Recognition of a ligase FDX-ACB domain by an antibody Fv

The target was the FDX-ACB domain of the phenylalanine-tRNA ligase beta subunit from Corynebacterium efficiens. Its site lay mainly on beta strands and an adjoining loop, where hydrophobic and charged side chains sat close together.

Target sequence: SAFPALHQDIALVVDETVPAEQVRAVVEEGAGELVETVELFDVYRSEQLGEGKKSLAFSLLFRAPDRTLTDEEANVARLAAAELAKERLGAEMR

Starting Fv: VH: EVQLVQSGAEVKKPGESLKISCKGSGYTFTDYFIGWVRQMPGKGLEWMGIIMPKLDFSRYSPSFQGQVTISADKSITTAYLQWSSLKASDTAMYYCARYERRLLNLTVDLWGQGTLVTVSS VL: DIVMTQTPLSSPVTLGQPASISCRSSQSLQYTDDTYVLSWLQQRPGQPPRLLIYEASNRFSGVPDRFSGSGAGTDFTLKISRVEAEDVGVYYCMQTYFEPSTFGGGTKVEIK

In silico complex, binder last:
Amino acid sequence: SAFPALHQDIALVVDETVPAEQVRAVVEEGAGELVETVELFDVYRSEQLGEGKKSLAFSLLFRAPDRTLTDEEANVARLAAAELAKERLGAEMR
Amino acid sequence: EVQLVQSGAEVKKPGESLKISCKGSGYTFTDYFIGWVRQMPGKGLEWMGIIMPKLDFSRYSPSFQGQVTISADKSITTAYLQWSSLKASDTAMYYCARYERRLLNLTVDLWGQGTLVTVSS
Amino acid sequence: DIVMTQTPLSSPVTLGQPASISCRSSQSLQYTDDTYVLSWLQQRPGQPPRLLIYEASNRFSGVPDRFSGSGAGTDFTLKISRVEAEDVGVYYCMQTYFEPSTFGGGTKVEIK
């Protein structure tokens, strides 16, 4: 596409037992058709997150084939991804 | 060449503010986390916190939460460590360090030369 | 916090002889399979730390092959097969698996 991409990020806290790829796939599904890539770039663990928890950070690249996306459109998709991850995997957005 | 170059030594009095810098060059700055590490005179190393400059996303050691601010200016490929009010106990060498992306930020592979901060009345 | 305990605190060594440094973590540093998130750093006098070994046993680029790391779970070892004058300094183990990242207390290697 000739139109620029829009980058956003999401950080999700999940149980240690939830595979990172499962979270990535749910984020990709929830973000919808405008998301081009979902890439895990950080995993961290701490006492502040709670026992048996990990934080997964994903970089989301949004692009439309026929227009330049607004920040608001991308944010709506990002929040939809977070909501689906919460529903399916118990993920909490940070 | 890939390097982290820190700002020069500082001599300050208690209560003064200070912002020291760590400039990354020779690599894509925004792709890597930068951490800050304190070394008090004659002592070992202490992790202070980390920042992902692309996102202005930072986390702190509980020991340093509220004591310092970690920030970055990606337009000049520079990370910062900042105090609003220095204490004599802040006298130490401060290092910035880069986290390697291949291992999801699990290895520190590059260190700055250090910035000596001396706080005395 | 993960406590990293190094022994010995000081390791005076005759030039050309081996040195061995132990690091023990208060929790397992196993990430996946046999991957352990444990690094060894060298700090020569007056210099910043530098990476020697990552993931417990992998030698970083440019590090001489006289340095080797081993271990699993919570117990790790750095070995220097033949200590040279340039190896004088303080060695730290570091874990970056749990935040805050933590370091061992350091082991000073010096020539007798």

All structures and binding effects described here were computed, and none were measured. Numbering is sequential along each chain. Binder residues are marked VH or VL, and unmarked residues belong to the target.

At the outset, the second and third hypervariable loops of VH (CDR-H2 and CDR-H3) met the strand around Phe41, with VH Arg59 forming a salt bridge to Asp42. CDR-L3 gathered around Arg45. Each candidate was compared with the working design, the best obtained up to that point.

The first candidate had glycine in place of VL Tyr97, a CDR-L3 residue that lay against Arg45 and hydrogen-bonded to it. The binder was predicted to be less able to bind the target. No reliable pose emerged, but removing the side chain probably deprived Arg45 of a supporting surface.

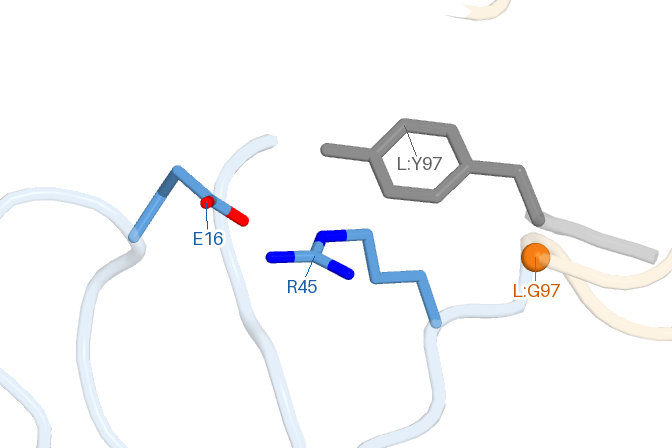
Glycine in place of VL Tyr97, overlaid on the earlier pose near Glu16 and Arg45, with the old residue gray, the new orange and the target blue. These views use one predicted model apiece and draw its polar contacts as dashes; a bond that most other predictions lack is treated as absent in the text.

Tyrosine was next put in place of VL Glu99, which touched Tyr44 and shared a backbone-to-backbone hydrogen bond with Arg45. This variant showed greatly reduced predicted binding. Its placement was uncertain, and the old contacts did not explain the loss, since tyrosine offers the same backbone groups.

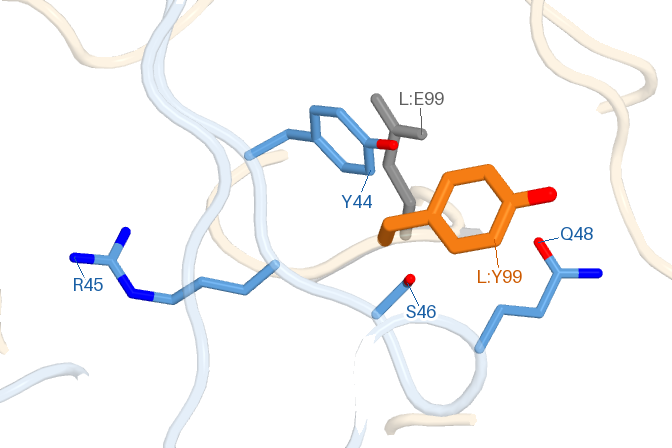
Tyrosine in place of VL Glu99, overlaid on the earlier pose near Tyr44 and Arg45.

Another candidate carried isoleucine in place of VH Asn105, a CDR-H3 residue without a persistent target contact. The complex was expected to be more stable, and this became the working design. The isoleucine only grazed Arg45, but the pose shifted. VH Leu104 left Leu40 for Ala20 and Val43, and VH Lys54 paired with Glu39, while VH Phe33 lost Phe41 and VH Leu55 lost Asp9. The benefit seemed to come from this reseating more than from direct contact.

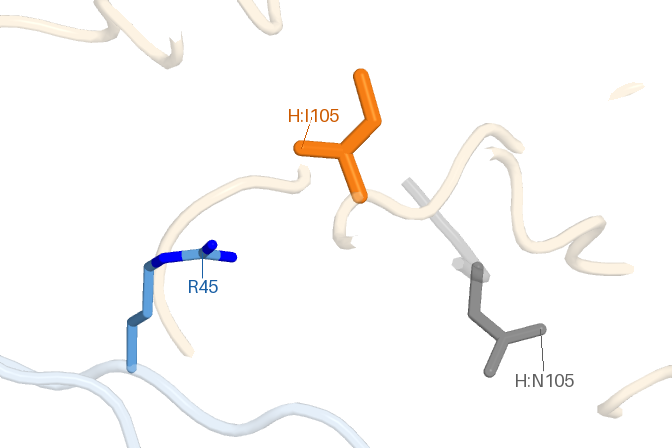
Isoleucine in place of VH Asn105 near Arg45, with the old binder overlaid on the new pose.

Serine in place of VH Met52 was combined with tryptophan in place of VH Arg101 and threonine in place of VL Phe98. The methionine had rested on Phe41, the arginine had brushed Leu40, and the phenylalanine had covered Arg45 and Ser46. Per the model, the set probably impaired recognition severely. No dependable pose was found; lost packing and added bulk were both plausible causes.

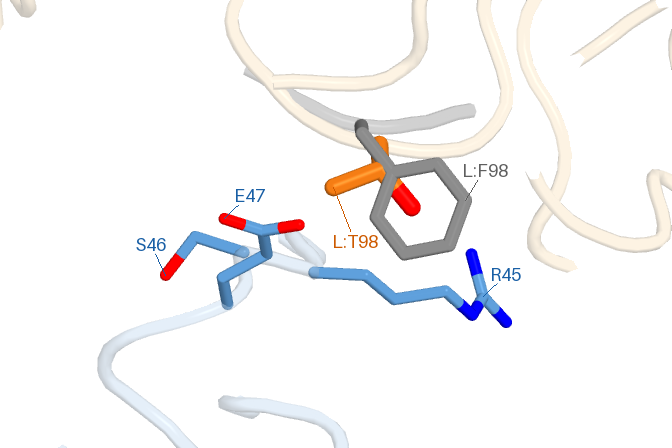
Threonine in place of VL Phe98, with Arg45, Ser46 and Glu47.

Tyrosine was then tried in place of VH Leu104, which nestled among Ala20, Val43 and the target's Lys54 while its backbone hydrogen-bonded to Arg45. The binder was predicted to be far less able to bind. The ring lay against Leu40 and Val43, and VH Arg101 gained a bond to the Phe41 backbone. However, VH Met52 lost Phe41, the Glu39 salt bridge broke, and VL Asp1 approached the like-charged Glu47. The ring was apparently too large for the leucine's niche.

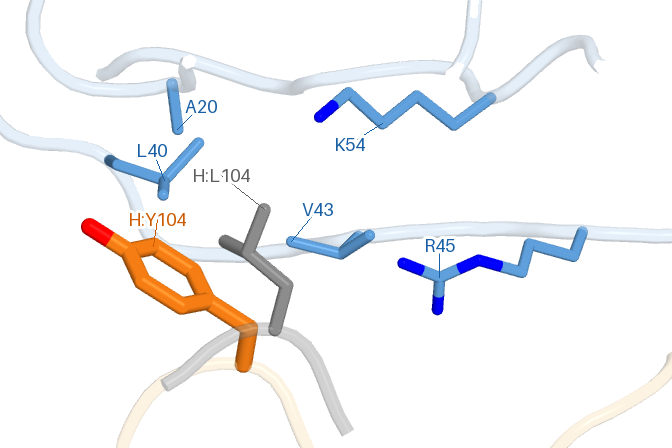
Tyrosine in place of VH Leu104, with Ala20, Leu40 and Val43.

The next candidate had threonine in place of VH Met52, glutamate in place of VH Leu55 and isoleucine in place of VL Glu99. Both VH residues had touched Phe41, and VL Glu99 had met Tyr44 and Arg45. Computed binding fell sharply, and the pose was unresolved. Thinner cover over Phe41 may have contributed, though no single replacement could be blamed.

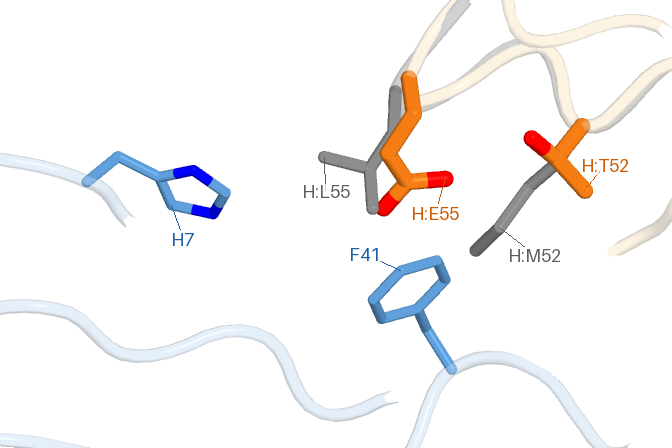
Glutamate in place of VH Leu55 and threonine in place of VH Met52, overlaid on the earlier pose near His7 and Phe41.

Leucine was put in place of VL Tyr97, the packing and hydrogen-bonding partner of Arg45. The complex was expected to be less stable. Leucine still touched Arg45, now joined by VL Tyr31, but made no hydrogen bond. A branched side chain probably also matched the flat guanidinium group less well than a ring did.

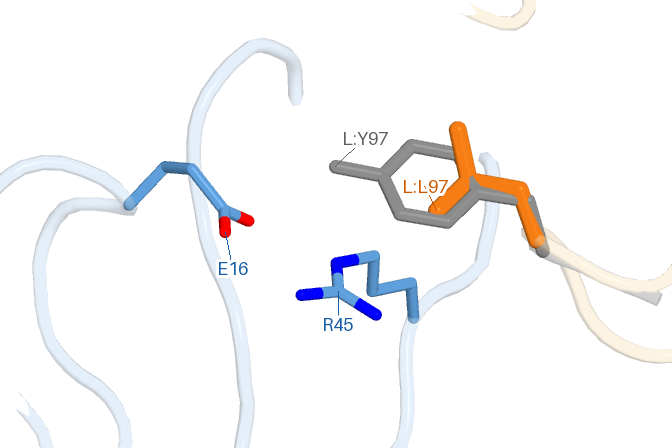
Leucine in place of VL Tyr97, with Glu16 and Arg45.

Isoleucine in place of VH Leu55, phenylalanine in place of VH Leu104 and serine in place of VL Phe98 came together. The old residues had contacted, respectively, Phe41, the niche by Val43, and Arg45 with Ser46. Per the model, recognition was probably much impaired. Without a trustworthy pose, crowding in the niche could not be distinguished from loss of the VL ring as a cause.

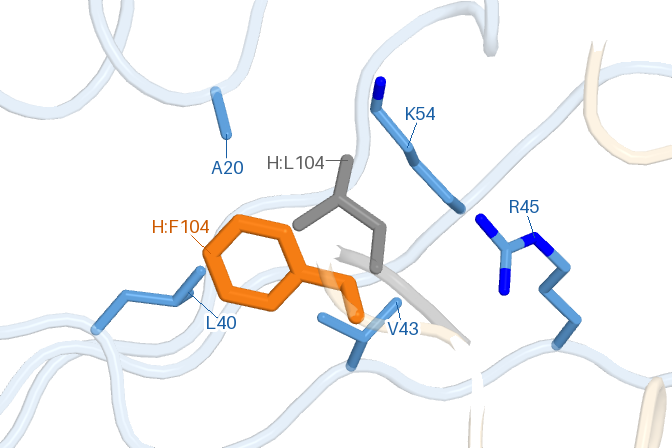
Phenylalanine in place of VH Leu104, overlaid on the earlier pose near Ala20, Val43 and Arg45.

Proline in place of VH Leu104 altered both the side chain that met Val43 and the backbone that met Arg45. It was predicted to leave the binder far less able to bind. The Fv could not be placed reliably; proline probably constrained the loop while filling the niche poorly.

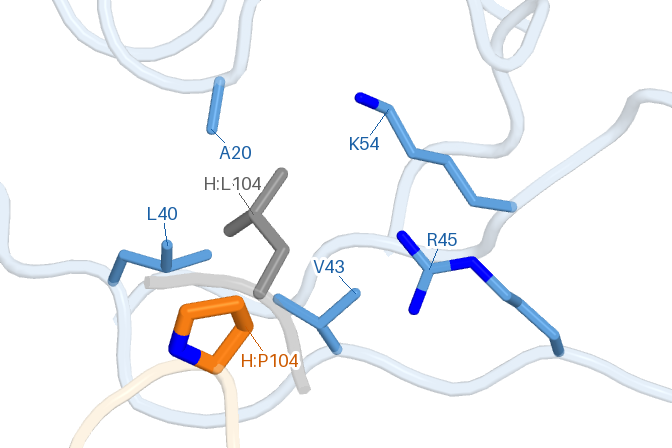
Proline in place of VH Leu104, with Ala20, Val43 and Arg45.

Valine in place of VH Leu104 shortened the side chain that spanned Ala20, Val43 and the target's Lys54. This variant showed reduced predicted binding. Valine kept Val43 and the backbone bond to Arg45 but missed the other two partners, and VL Tyr97 lost its hydrogen bond. New contacts elsewhere with His7, Glu16 and Leu40 apparently did not make up for the shorter reach.

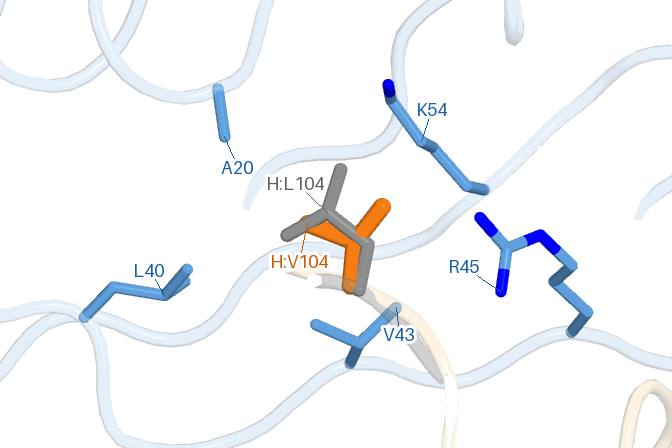
Valine in place of VH Leu104, with Ala20, Val43 and the target's Lys54.

Tyrosine in place of VL Glu99, still the neighbor of Tyr44 and Arg45, was tried again, now alongside VH Ile105. The complex was expected to be about as stable as before, and the glutamate stayed. Tyrosine preserved both contacts and added packing and a hydrogen bond with Asp42. The contrast with its earlier result suggested that tolerance here depended on how the Fv was seated.

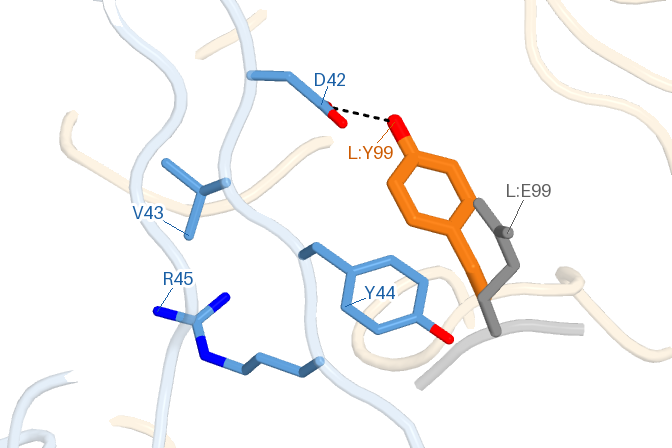
Tyrosine in place of VL Glu99, with Asp42, Tyr44 and Arg45.

Glycine in place of VH Leu104 removed the side chain lying against Ala20 and Val43. Per the model, this probably impaired recognition greatly. No clear pose remained, consistent with an empty niche and a more flexible loop.

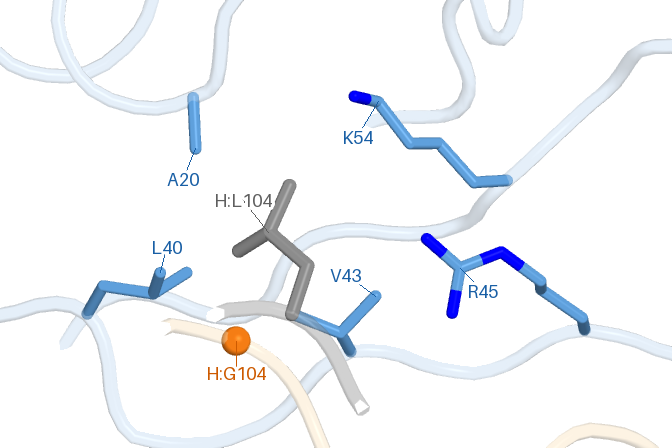
Glycine in place of VH Leu104, with Ala20, Val43 and Arg45.

In CDR-H2, lysine was put in place of VH Leu55, which leaned on Phe41. The binder was predicted to be better able to bind, and the replacement entered the working design. Lysine kept the Phe41 contact and formed a salt bridge with Asp9. Its methylene groups probably did the leucine's work while its charged tip reached the acid.

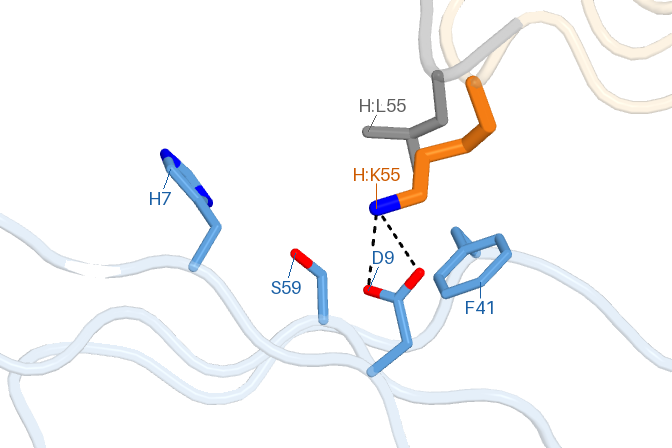
Lysine in place of VH Leu55, with Asp9, Phe41 and Ser59.

The following candidate had lysine in place of VH Leu106, alanine in place of VL Phe60 and phenylalanine in place of VL Tyr97. Only the tyrosine had made steady contact, with Arg45. The variant showed improved predicted binding, and all three replacements were kept. From CDR-H3, VH Lys106 formed a salt bridge with Asp42 and a hydrogen bond to the Val43 backbone. VL Phe97 lay against Arg45 without the former hydrogen bond, VL Ala60 in CDR-L2 made no lasting contact, and the Glu39 salt bridge was lost. The new polar bonds offered a plausible explanation, but no replacement was tested alone.

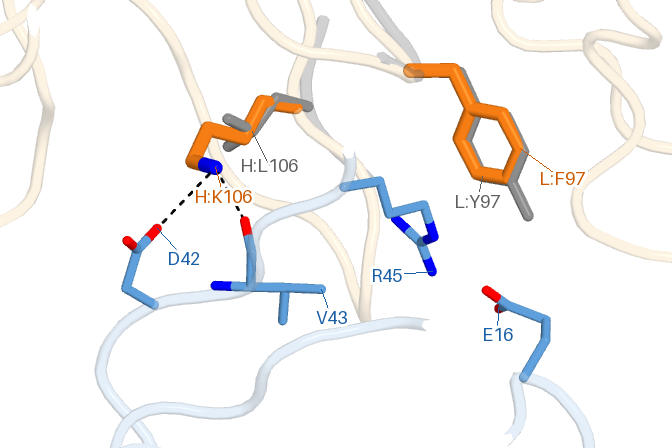
Phenylalanine in place of VL Tyr97 and lysine in place of VH Leu106, with Asp42, Val43 and Arg45.

Glutamate in place of VH Arg59 was then joined by leucine in place of VH Lys106 and arginine in place of VL Phe98. Both VH residues had paired with Asp42, and the ring had covered Arg45 and Ser46. The complex was expected to be far less stable. Its geometry was uncertain, but the set removed both cationic partners of Asp42 and may have brought like charges near it and Arg45.

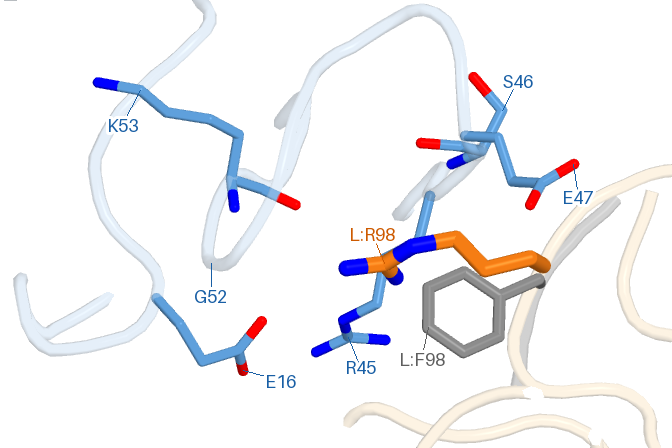
Arginine in place of VL Phe98, overlaid on the earlier pose near Arg45, Ser46 and Glu47.

Threonine alone was put in place of VL Phe98, the ring over Arg45 and Ser46. Per the model, it probably impaired recognition severely. Threonine reached only Ser46, VL Ile2 lost its contact with Glu47, and VL Asp1 came close to that acid. The small side chain seemed unable to support the target loop as the ring had.

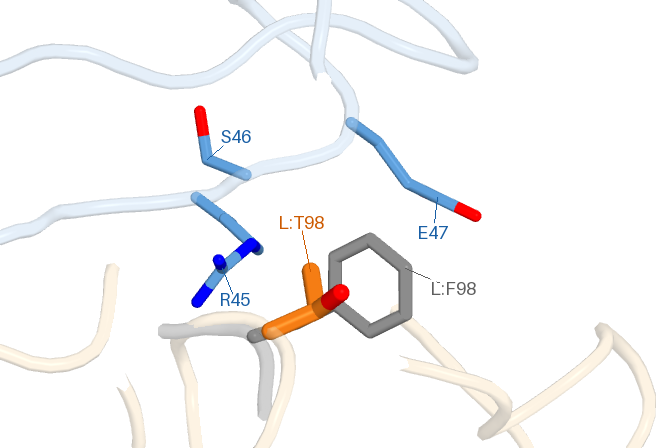
Threonine in place of VL Phe98, with Arg45, Ser46 and Glu47.

In CDR-L1, arginine was put in place of VL Gln27, which hydrogen-bonded to Glu47. The binder was predicted to be about as able to bind as before, and the glutamine stayed. Arginine formed salt bridges with Glu47 and Glu51, whose value may have been offset by the cost of desolvating and ordering the side chains.

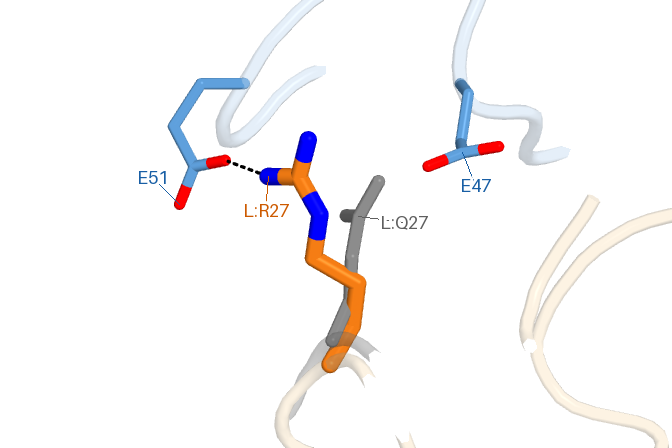
Arginine in place of VL Gln27, with Glu47 and Glu51.

Another candidate combined serine in place of VH Met52, tyrosine in place of VH Lys55 and glutamine in place of VH Leu104. The methionine had touched Phe41 and Asp42, the lysine had engaged Asp9, Phe41 and Ser59, and the leucine had filled its niche. The variant showed greatly reduced predicted binding and no reliable pose. Losing a salt bridge and hydrophobic packing together was a likely cause.

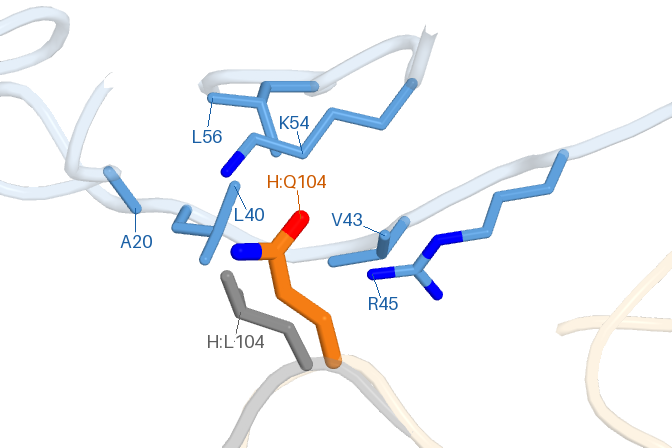
Glutamine in place of VH Leu104, overlaid on the earlier pose near Ala20, Val43 and Leu56.

The best design differed from the start by VH Lys55, VH Ile105, VH Lys106, VL Ala60 and VL Phe97. It was predicted to bind far better than the starting Fv, and its interface was modelled with confidence.

Final Fv: VH: EVQLVQSGAEVKKPGESLKISCKGSGYTFTDYFIGWVRQMPGKGLEWMGIIMPKKDFSRYSPSFQGQVTISADKSITTAYLQWSSLKASDTAMYYCARYERRLLIKTVDLWGQGTLVTVSS VL: DIVMTQTPLSSPVTLGQPASISCRSSQSLQYTDDTYVLSWLQQRPGQPPRLLIYEASNRASGVPDRFSGSGAGTDFTLKISRVEAEDVGVYYCMQTFFEPSTFGGGTKVEIK

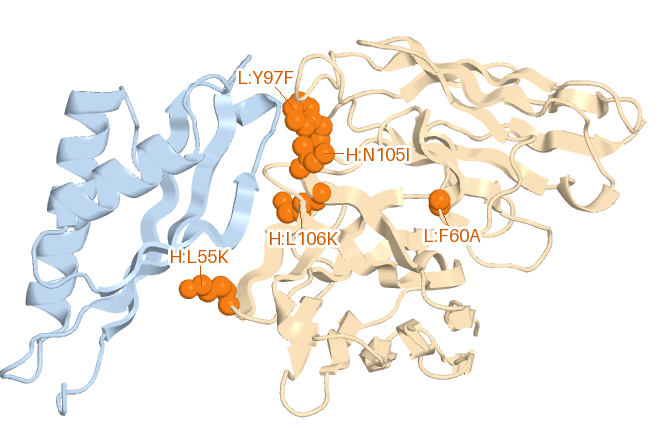
The final complex, with the target pale blue, the binder pale orange and the side chains that differ from the start as orange spheres.

On this target, the predictions favored closely fitted hydrophobic packing flanked by positive charges. Leucine suited the niche at VH 104 better than any alternative tried, and VH Met52 covered Phe41. Long cationic side chains served at VH 55, between Phe41 and Asp9, and at VH 59 and VH 106, around Asp42, although the evidence for that pair came from combined replacements. Isoleucine was preferred to asparagine at VH 105, apparently for its effect on the pose. Around Arg45, the predictions favored aromatic rings at VL 97 and VL 98, beside a backbone hydrogen bond from VL 99. They disfavored enlarging, shortening or rigidifying VH Leu104 and giving up either VL ring, and they gave no clear reward for extra salt bridges at Glu47 and Glu51.